Mutating a minibinder against a bacterial nucleotidyl transferase domain

We start with an 80-residue helical minibinder that rests its first and fourth helices on a polymerase nucleotidyl transferase domain-containing protein from bacteria.

The target: MKSEELNVFRKLLAPIFRQKNVIKVVLFGSASRGSLTKKSDLDLMIIKETPKRFFDRYEEFDEIHALIKNRAIDILIYTPEELKNMSHRPFIKRILKEGKSIYEH

The starting binder: QRERLRRRLIRERKREIFEFVLRRYAPGYRGNYRRAFDSFMNGDDAFTSPVSDEMKRRIRRLIRLMMPAFEDYIDERLDQ

Predicted structure:
């Protein structure tokens, strides 16, 4: 994804993430590497403190899908503790190393 | 024994992810979710209808992305 497109997504989504007390959002996958077609998926890792069960976290972020309709959006929602506990896994290391921060509180 | 239990817990969590993704991203799906999951795990072509190839790829991807959090949790539980 080009830097200018990335900034458009940052501006569009930041109010949602601020309102929901999100700590950080990392764009990863093909979109983060700049290998984009118009229909490339958006892969977002959302880091948020929450007492909700894993699958119960997703409904409050449905607003993102309403705002961005021309792309598939895959969302992962982890707590800081969960992310810390997974920090040794190659998949997580890759996201943190190669991903692009699109929101940070 | 531990390994057999671990595989069962992993499969159960994959099923939960599969059904979650199907409910959220394919709300028009009218088939039996458990049967669809069993077909998905076996690589069976019966899973393909009426679920699109794009949806199948999305499900596989989301399972791969979500499973590490659960595997760590499962391993911690088994070590207790």
């Amino acid at each position: 994804m080009k830097s200018e497109e990335l900034n458009v997504f940052r501006k569009l989504l930041a109010p949602i993430f601020r309102q929901k007390n999100v700590i950080k959002v990392v764009l990863f996958g093909s979109a983060s590497r700049g290998s984009l077609t118009k229909k490339s998926d958006l892969d977002l890792m959302i880091i948020k403190e929450t007492p909700k069960r894993f699958f119960d976290r997703y409904e409050e972020f449905d607003e993102i899908h309403a705002l961005i309709k021309n792309r598939a959006i895959d969302i992962l929602i982890y707590t800081p503790e969960e992310l810390k506990n997974m920090s040794h896994r190659p998949f997580i290391k890759r996201i943190l190393k190669e991903g692009k921060s699109i929101y940070e509180h | 024994q531990r390994e057999r239990l671990r595989r069962r817990l992993i499969r159960e969590r994959k099923r939960e992810i599969f059904e979650f993704v199907l409910r959220r991203y394919a709300p028009g799906y009218r088939g039996n979710y458990r049967r669809a999951f069993d077909s998905f795990m076996n690589g069976d072509d019966a899973f393909t209808s009426p679920v699109s190839d794009e949806m199948k790829r999305r499900i596989r991807r989301l399972i791969r992305l979500m499973m590490p959090a659960f595997e760590d949790y499962i391993d911690e539980r088994l070590d207790q």

Binder residues I17, F20, M66 and F70 cover the target's aromatic patch of F54, F55 and Y58. Further along, binder R61 meets target aspartates, while binder E71 and D72 pair with target R89. Every structure and outcome here is a computer prediction, with nothing measured in a lab.

Let's begin with Y29->F, in a binder loop that has no lasting contact with the target. According to the structural model, it leaves binding essentially unaffected. The phenylalanine makes no steady contact either, and binder R24 loses its hold on target Y58 at no evident cost.

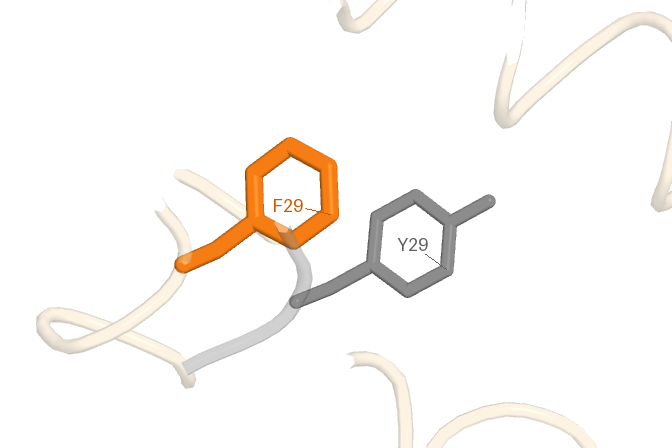
Y29->F, with the old side chain gray and the new one orange; target residues, blue in these close-ups, are too distant to appear here. Only one of the repeated predictions is pictured each time, with dashes for its possible hydrogen bonds; the text counts only contacts that most of the models share.

In helix 4, A69->Y replaces an alanine touching target M86. If we introduce it, we see tighter predicted binding, and this becomes the best design so far. The tyrosine reaches target F54, Y78 and E82 as well as M86, probably filling space that alanine leaves empty.

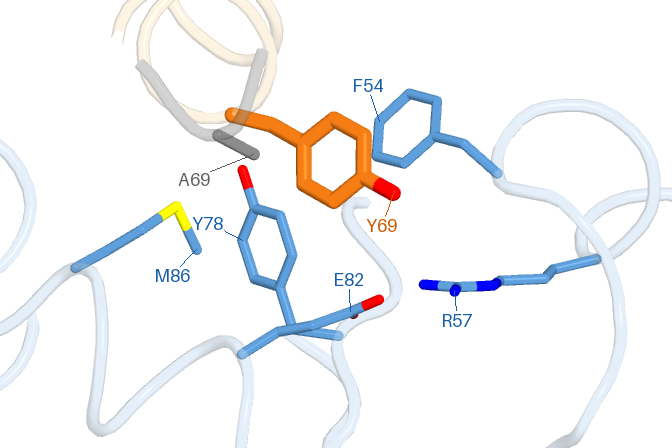
A69->Y among target F54, R57, Y78, E82 and M86.

R61->Y replaces an arginine that forms salt bridges with target D41, D43 and D74. Against the best design so far, the prediction is about equivalent, so we keep arginine. Tyrosine lies against D43 and hydrogen-bonds to it, which may offset the lost charge pairing.

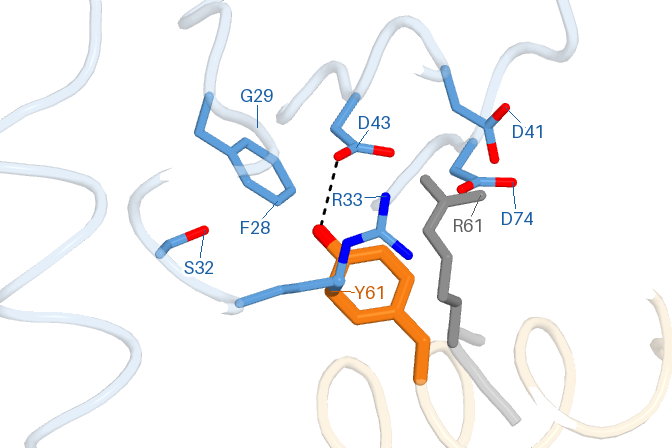
R61->Y near target D41, D43 and D74.

F20->G + F70->H changes two phenylalanines, the first touching target F55 and Y58, the second F54 and F55. The model expects binding to fall sharply and cannot place the binder reliably. Stripping hydrophobic cover from the aromatic patch is a likely cause, though we cannot divide the blame.

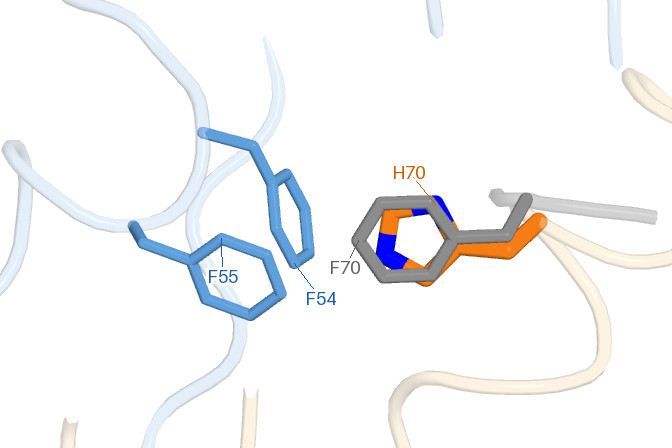
F70->H beside target F54 and F55.

Y69->P + F70->D replaces the rings against target F54, Y78, E82 and M86 and against F54 and F55. Carrying both, the modelled complex appears far less stable. The binder shifts, with proline meeting target M86 and R89, aspartate only grazing R89, and binder E71 and D75 losing their salt bridges to it. Proline may disrupt the helix, and aspartate is a poor partner for a greasy surface.

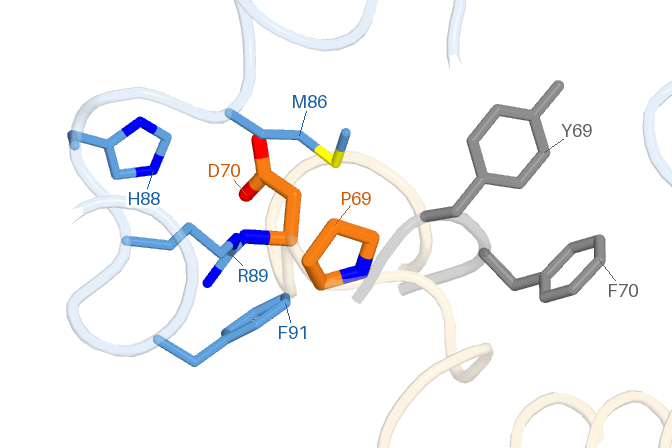
Y69->P + F70->D near target M86, H88, R89 and F91, with the old binder laid onto the new pose.

D72->T removes a salt bridge to target R89. Its predicted affinity is improved, and we carry it forward alongside Y69. Threonine hydrogen-bonds to R89 and leans on target M86, so its mix of hydroxyl and methyl seems to suit this border. Binder E71 also gains a backbone hydrogen bond to R89, and binder Y73 bonds to target N85.

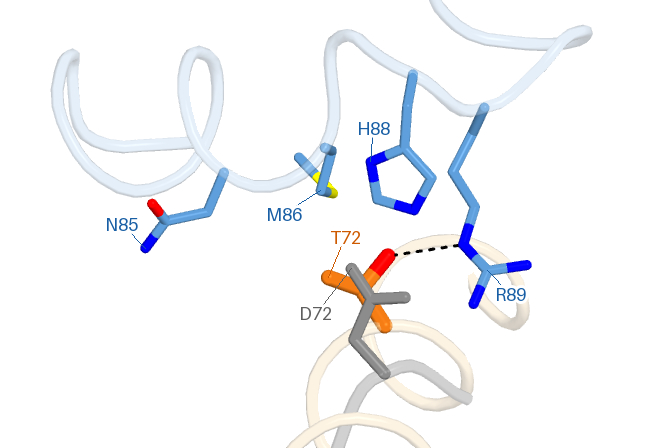
D72->T beside target N85, M86, H88 and R89.

D45->N alters a helix 3 residue with no steady target contact. According to the model, binding barely changes, and we leave the mutation behind. Asparagine likewise stays clear of the target.

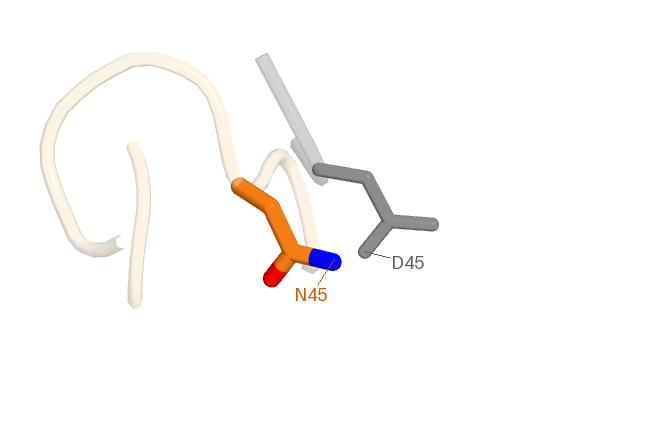
D45->N, with no target residue close enough to draw.

R24->Y changes a helix 1 arginine that lies against target Y58, hydrogen-bonds to its backbone and pairs with target D62. If we introduce it, predicted binding stays steady, and arginine remains. Tyrosine preserves the Y58 contacts, hydrogen-bonds to D62 and touches target H65, apparently an even trade.

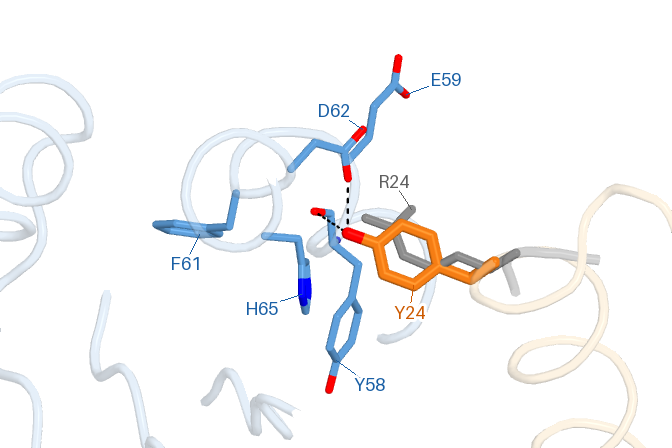
R24->Y near target Y58, D62 and H65.

Y69->G removes the ring that contacts target F54, Y78 and M86 and by now hydrogen-bonds to E82. Compared with the best design so far, predicted binding is weaker. Glycine only brushes Y78 and M86, and neighbouring binder F70 loses target F54 and F55. The site probably needs bulk, and glycine may also loosen the helix.

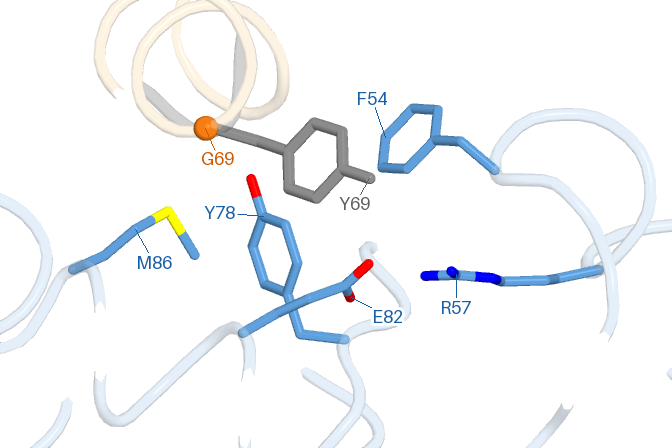
Y69->G among target F54, Y78, E82 and M86.

Y69->R exchanges that same ring for a long, charged side chain. The model expects binding to fall. Arginine still touches target F54, Y78 and M86 and forms a salt bridge with E82, but it sits close to target R57. Repulsion there, or the loss of a flat aromatic face, could outweigh the bridge.

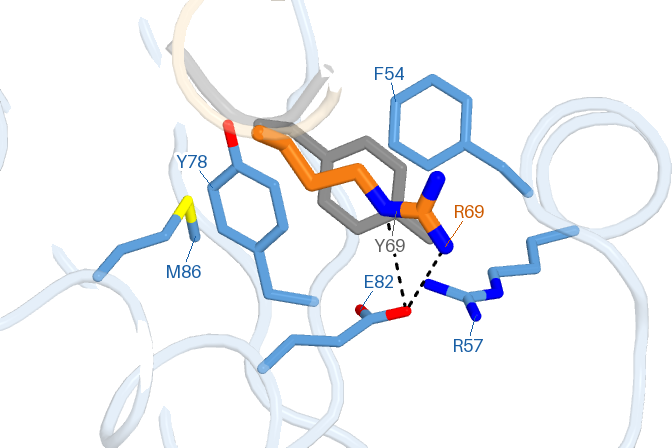
Y69->R among target F54, R57, Y78, E82 and M86.

M66->L replaces a helix 4 methionine nestled against target F54 and Y58. With leucine, the modelled complex appears less stable. It keeps F54 but trades Y58 for target L76, suggesting that the longer, unbranched methionine fits better.

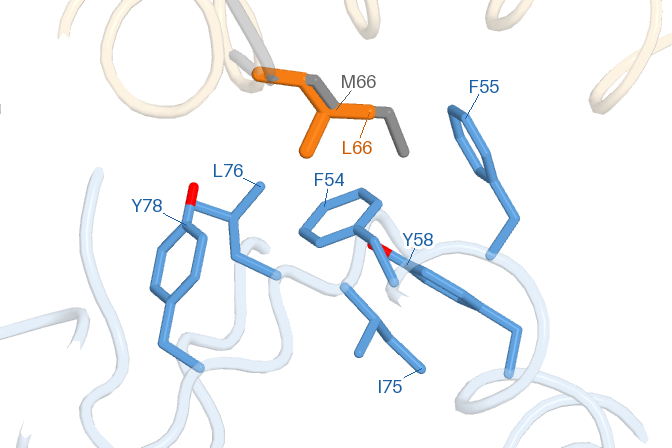
M66->L near target F54, Y58 and L76.

Y25->H + F70->L changes a tyrosine grazing target H65 and the phenylalanine on target F54 and F55. Predicted affinity is greatly diminished. Neither new residue holds a steady contact, and binder M66 loses target Y58. I suspect the missing phenylalanine, given its closer involvement, but this pair does not isolate it.

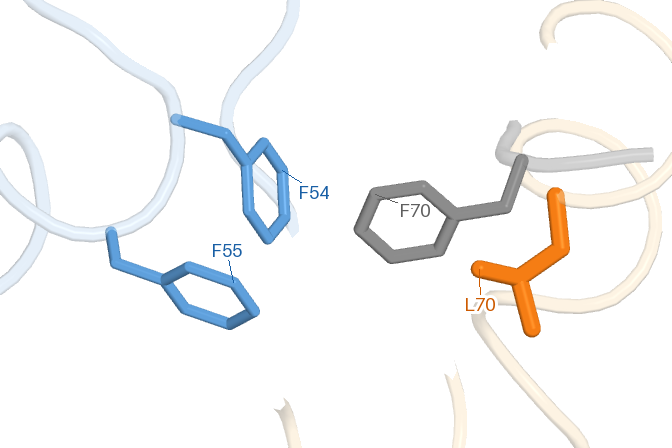
F70->L beside target F54 and F55.

R61->K + P68->V changes the arginine paired with target D41, D43 and D74, and a helix 4 proline touching target F91. According to the model, the pair increases binding, making this the best design so far. Lysine keeps those salt bridges, while valine contacts target R89, F91 and I92, although binder E71 loses its salt bridge to R89. Broader packing and a more regular helix could help, but neither mutation can take the credit alone.

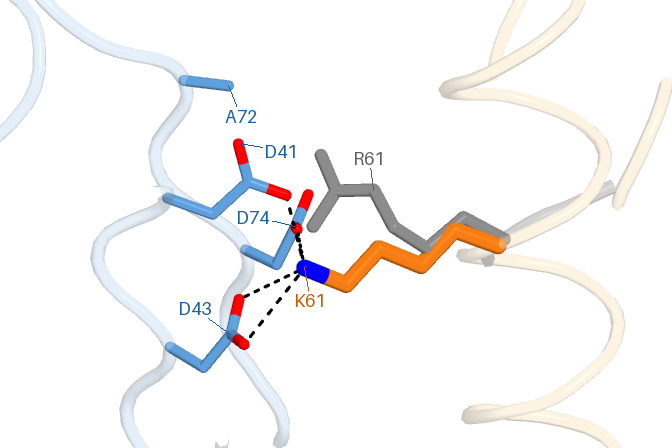
R61->K near target D41, D43, A72 and D74.

L62->I + D75->V replaces a leucine against target D74 and an aspartate paired with target R89. If we introduce both, we see looser predicted binding. Isoleucine scarcely reaches D74 and valine has no steady partner. Either loss might matter, and the return of binder E71's bridge to R89 apparently does not compensate.

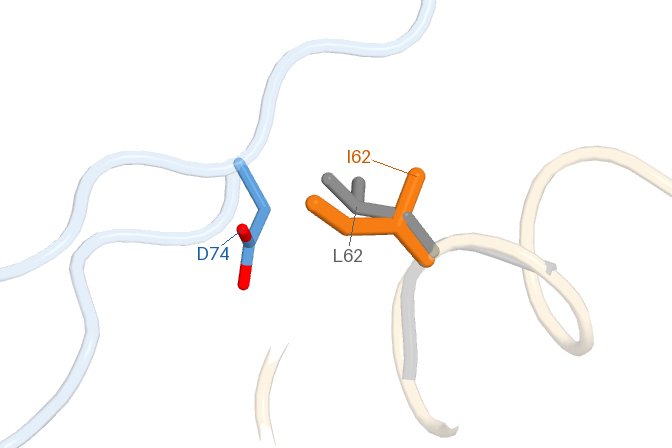
L62->I beside target D74.

E16->D shortens a helix 1 residue touching target F55. Against the best design so far, the prediction is roughly equivalent, so glutamate stays. Aspartate still reaches F55, suggesting that the extra length matters little.

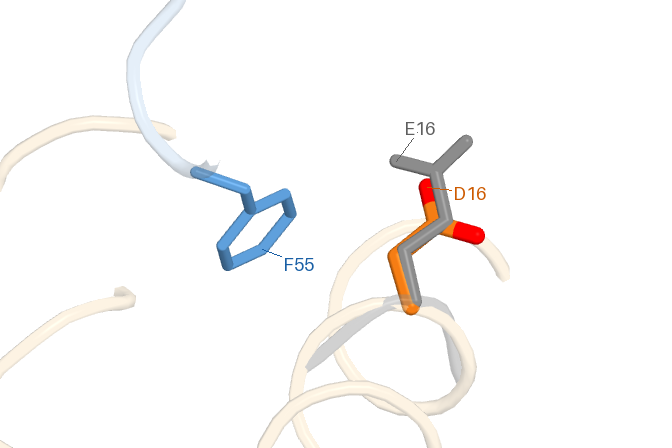
E16->D beside target F55.

E76->M changes a helix 4 residue without a steady target partner. The model expects binding to hold, and we do not adopt it. Methionine picks up target N85, perhaps too peripheral a contact to help.

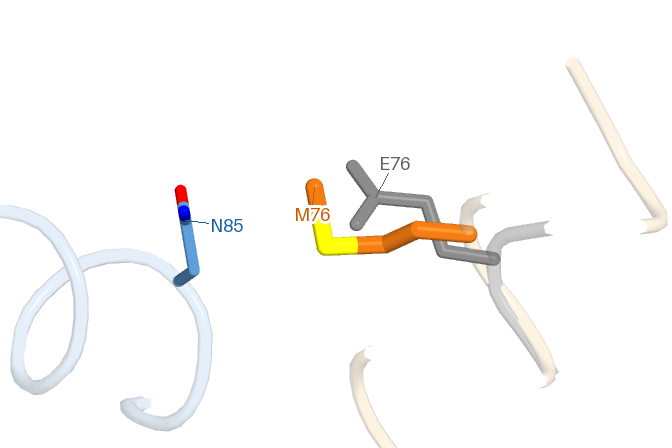
E76->M beside target N85.

L5->R falls early in helix 1, where leucine has no lasting target contact. The modelled complex appears about as stable, and leucine stays. Arginine finds no partner either, and binder D75 loses its bridge to target R89 without an evident penalty.

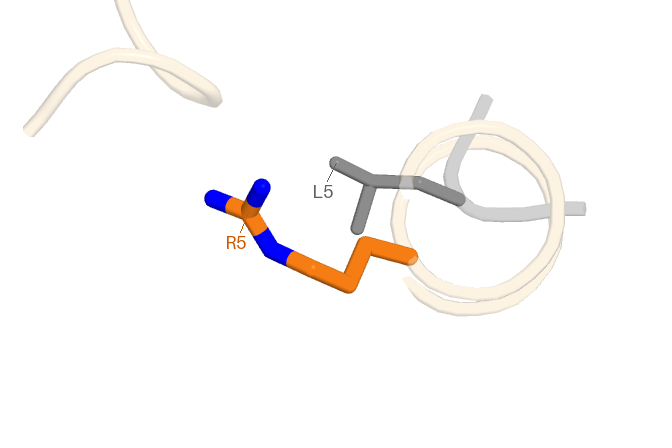
L5->R, with no target residue close enough to draw.

Y33->P replaces a helix 2 tyrosine that is also off the interface. Predicted affinity is retained, and we keep tyrosine. Proline makes no steady contact, though this result says little about its effect on folding.

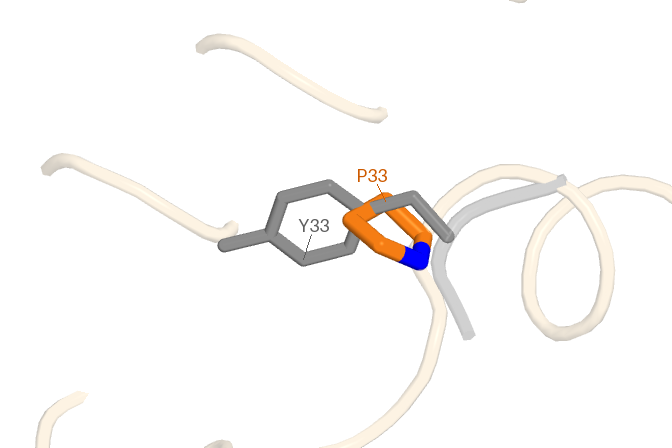
Y33->P, with no target residue close enough to draw.

K61->F replaces the lysine paired with target D41, D43 and D74. According to the model, it decreases binding. Phenylalanine lies against D43 and D74 but offers neither a charge nor the hydroxyl of the tyrosine tolerated earlier. This acidic cluster seems to need a polar partner.

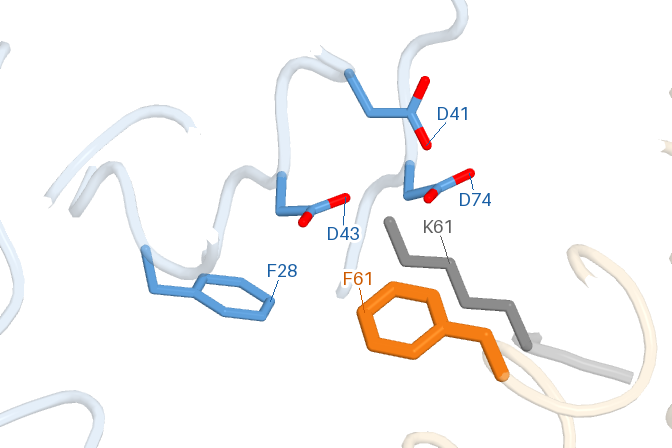
K61->F near target F28, D41, D43 and D74.

The best design overall therefore carries R61->K + P68->V + A69->Y + D72->T. It is predicted to bind far better than the start, with a confidently modelled interface.

Its sequence: QRERLRRRLIRERKREIFEFVLRRYAPGYRGNYRRAFDSFMNGDDAFTSPVSDEMKRRIRKLIRLMMVYFETYIDERLDQ

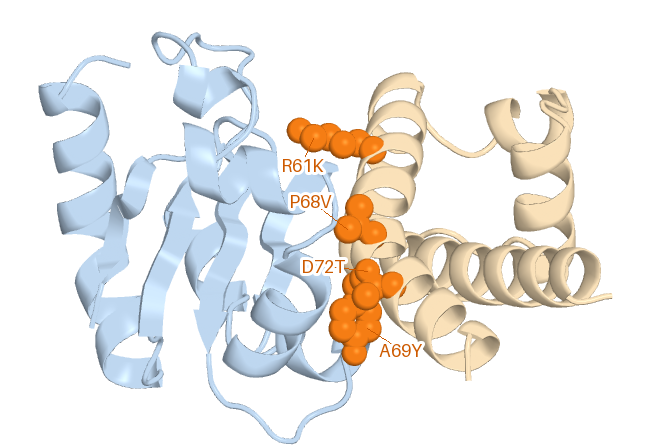
The final complex, with the target pale blue, the binder pale orange and the side chains that differ from the start as orange spheres.

So what does this target want? The predictions favor hydrophobic cover over target F54, F55 and Y58, with methionine at binder position 66 and phenylalanines at 20 and 70, although those rings were only changed in paired mutations. At binder 69 they favor tyrosine, spanning target F54, Y78, E82 and M86, and at 72 threonine, bridging target M86 and R89. Valine at 68 with lysine at 61 is favored as a pair, serving the target's F91 and I92 and its aspartate cluster respectively. Binder 24 accepts arginine or tyrosine against target Y58 and D62.

The predictions argue against stripping the aromatic patch, putting glycine or arginine at 69, branching the side chain at 66, changing L62 and D75 together to isoleucine and valine, or facing the aspartates with a purely nonpolar ring. The mutations tried away from the interface make little predicted difference.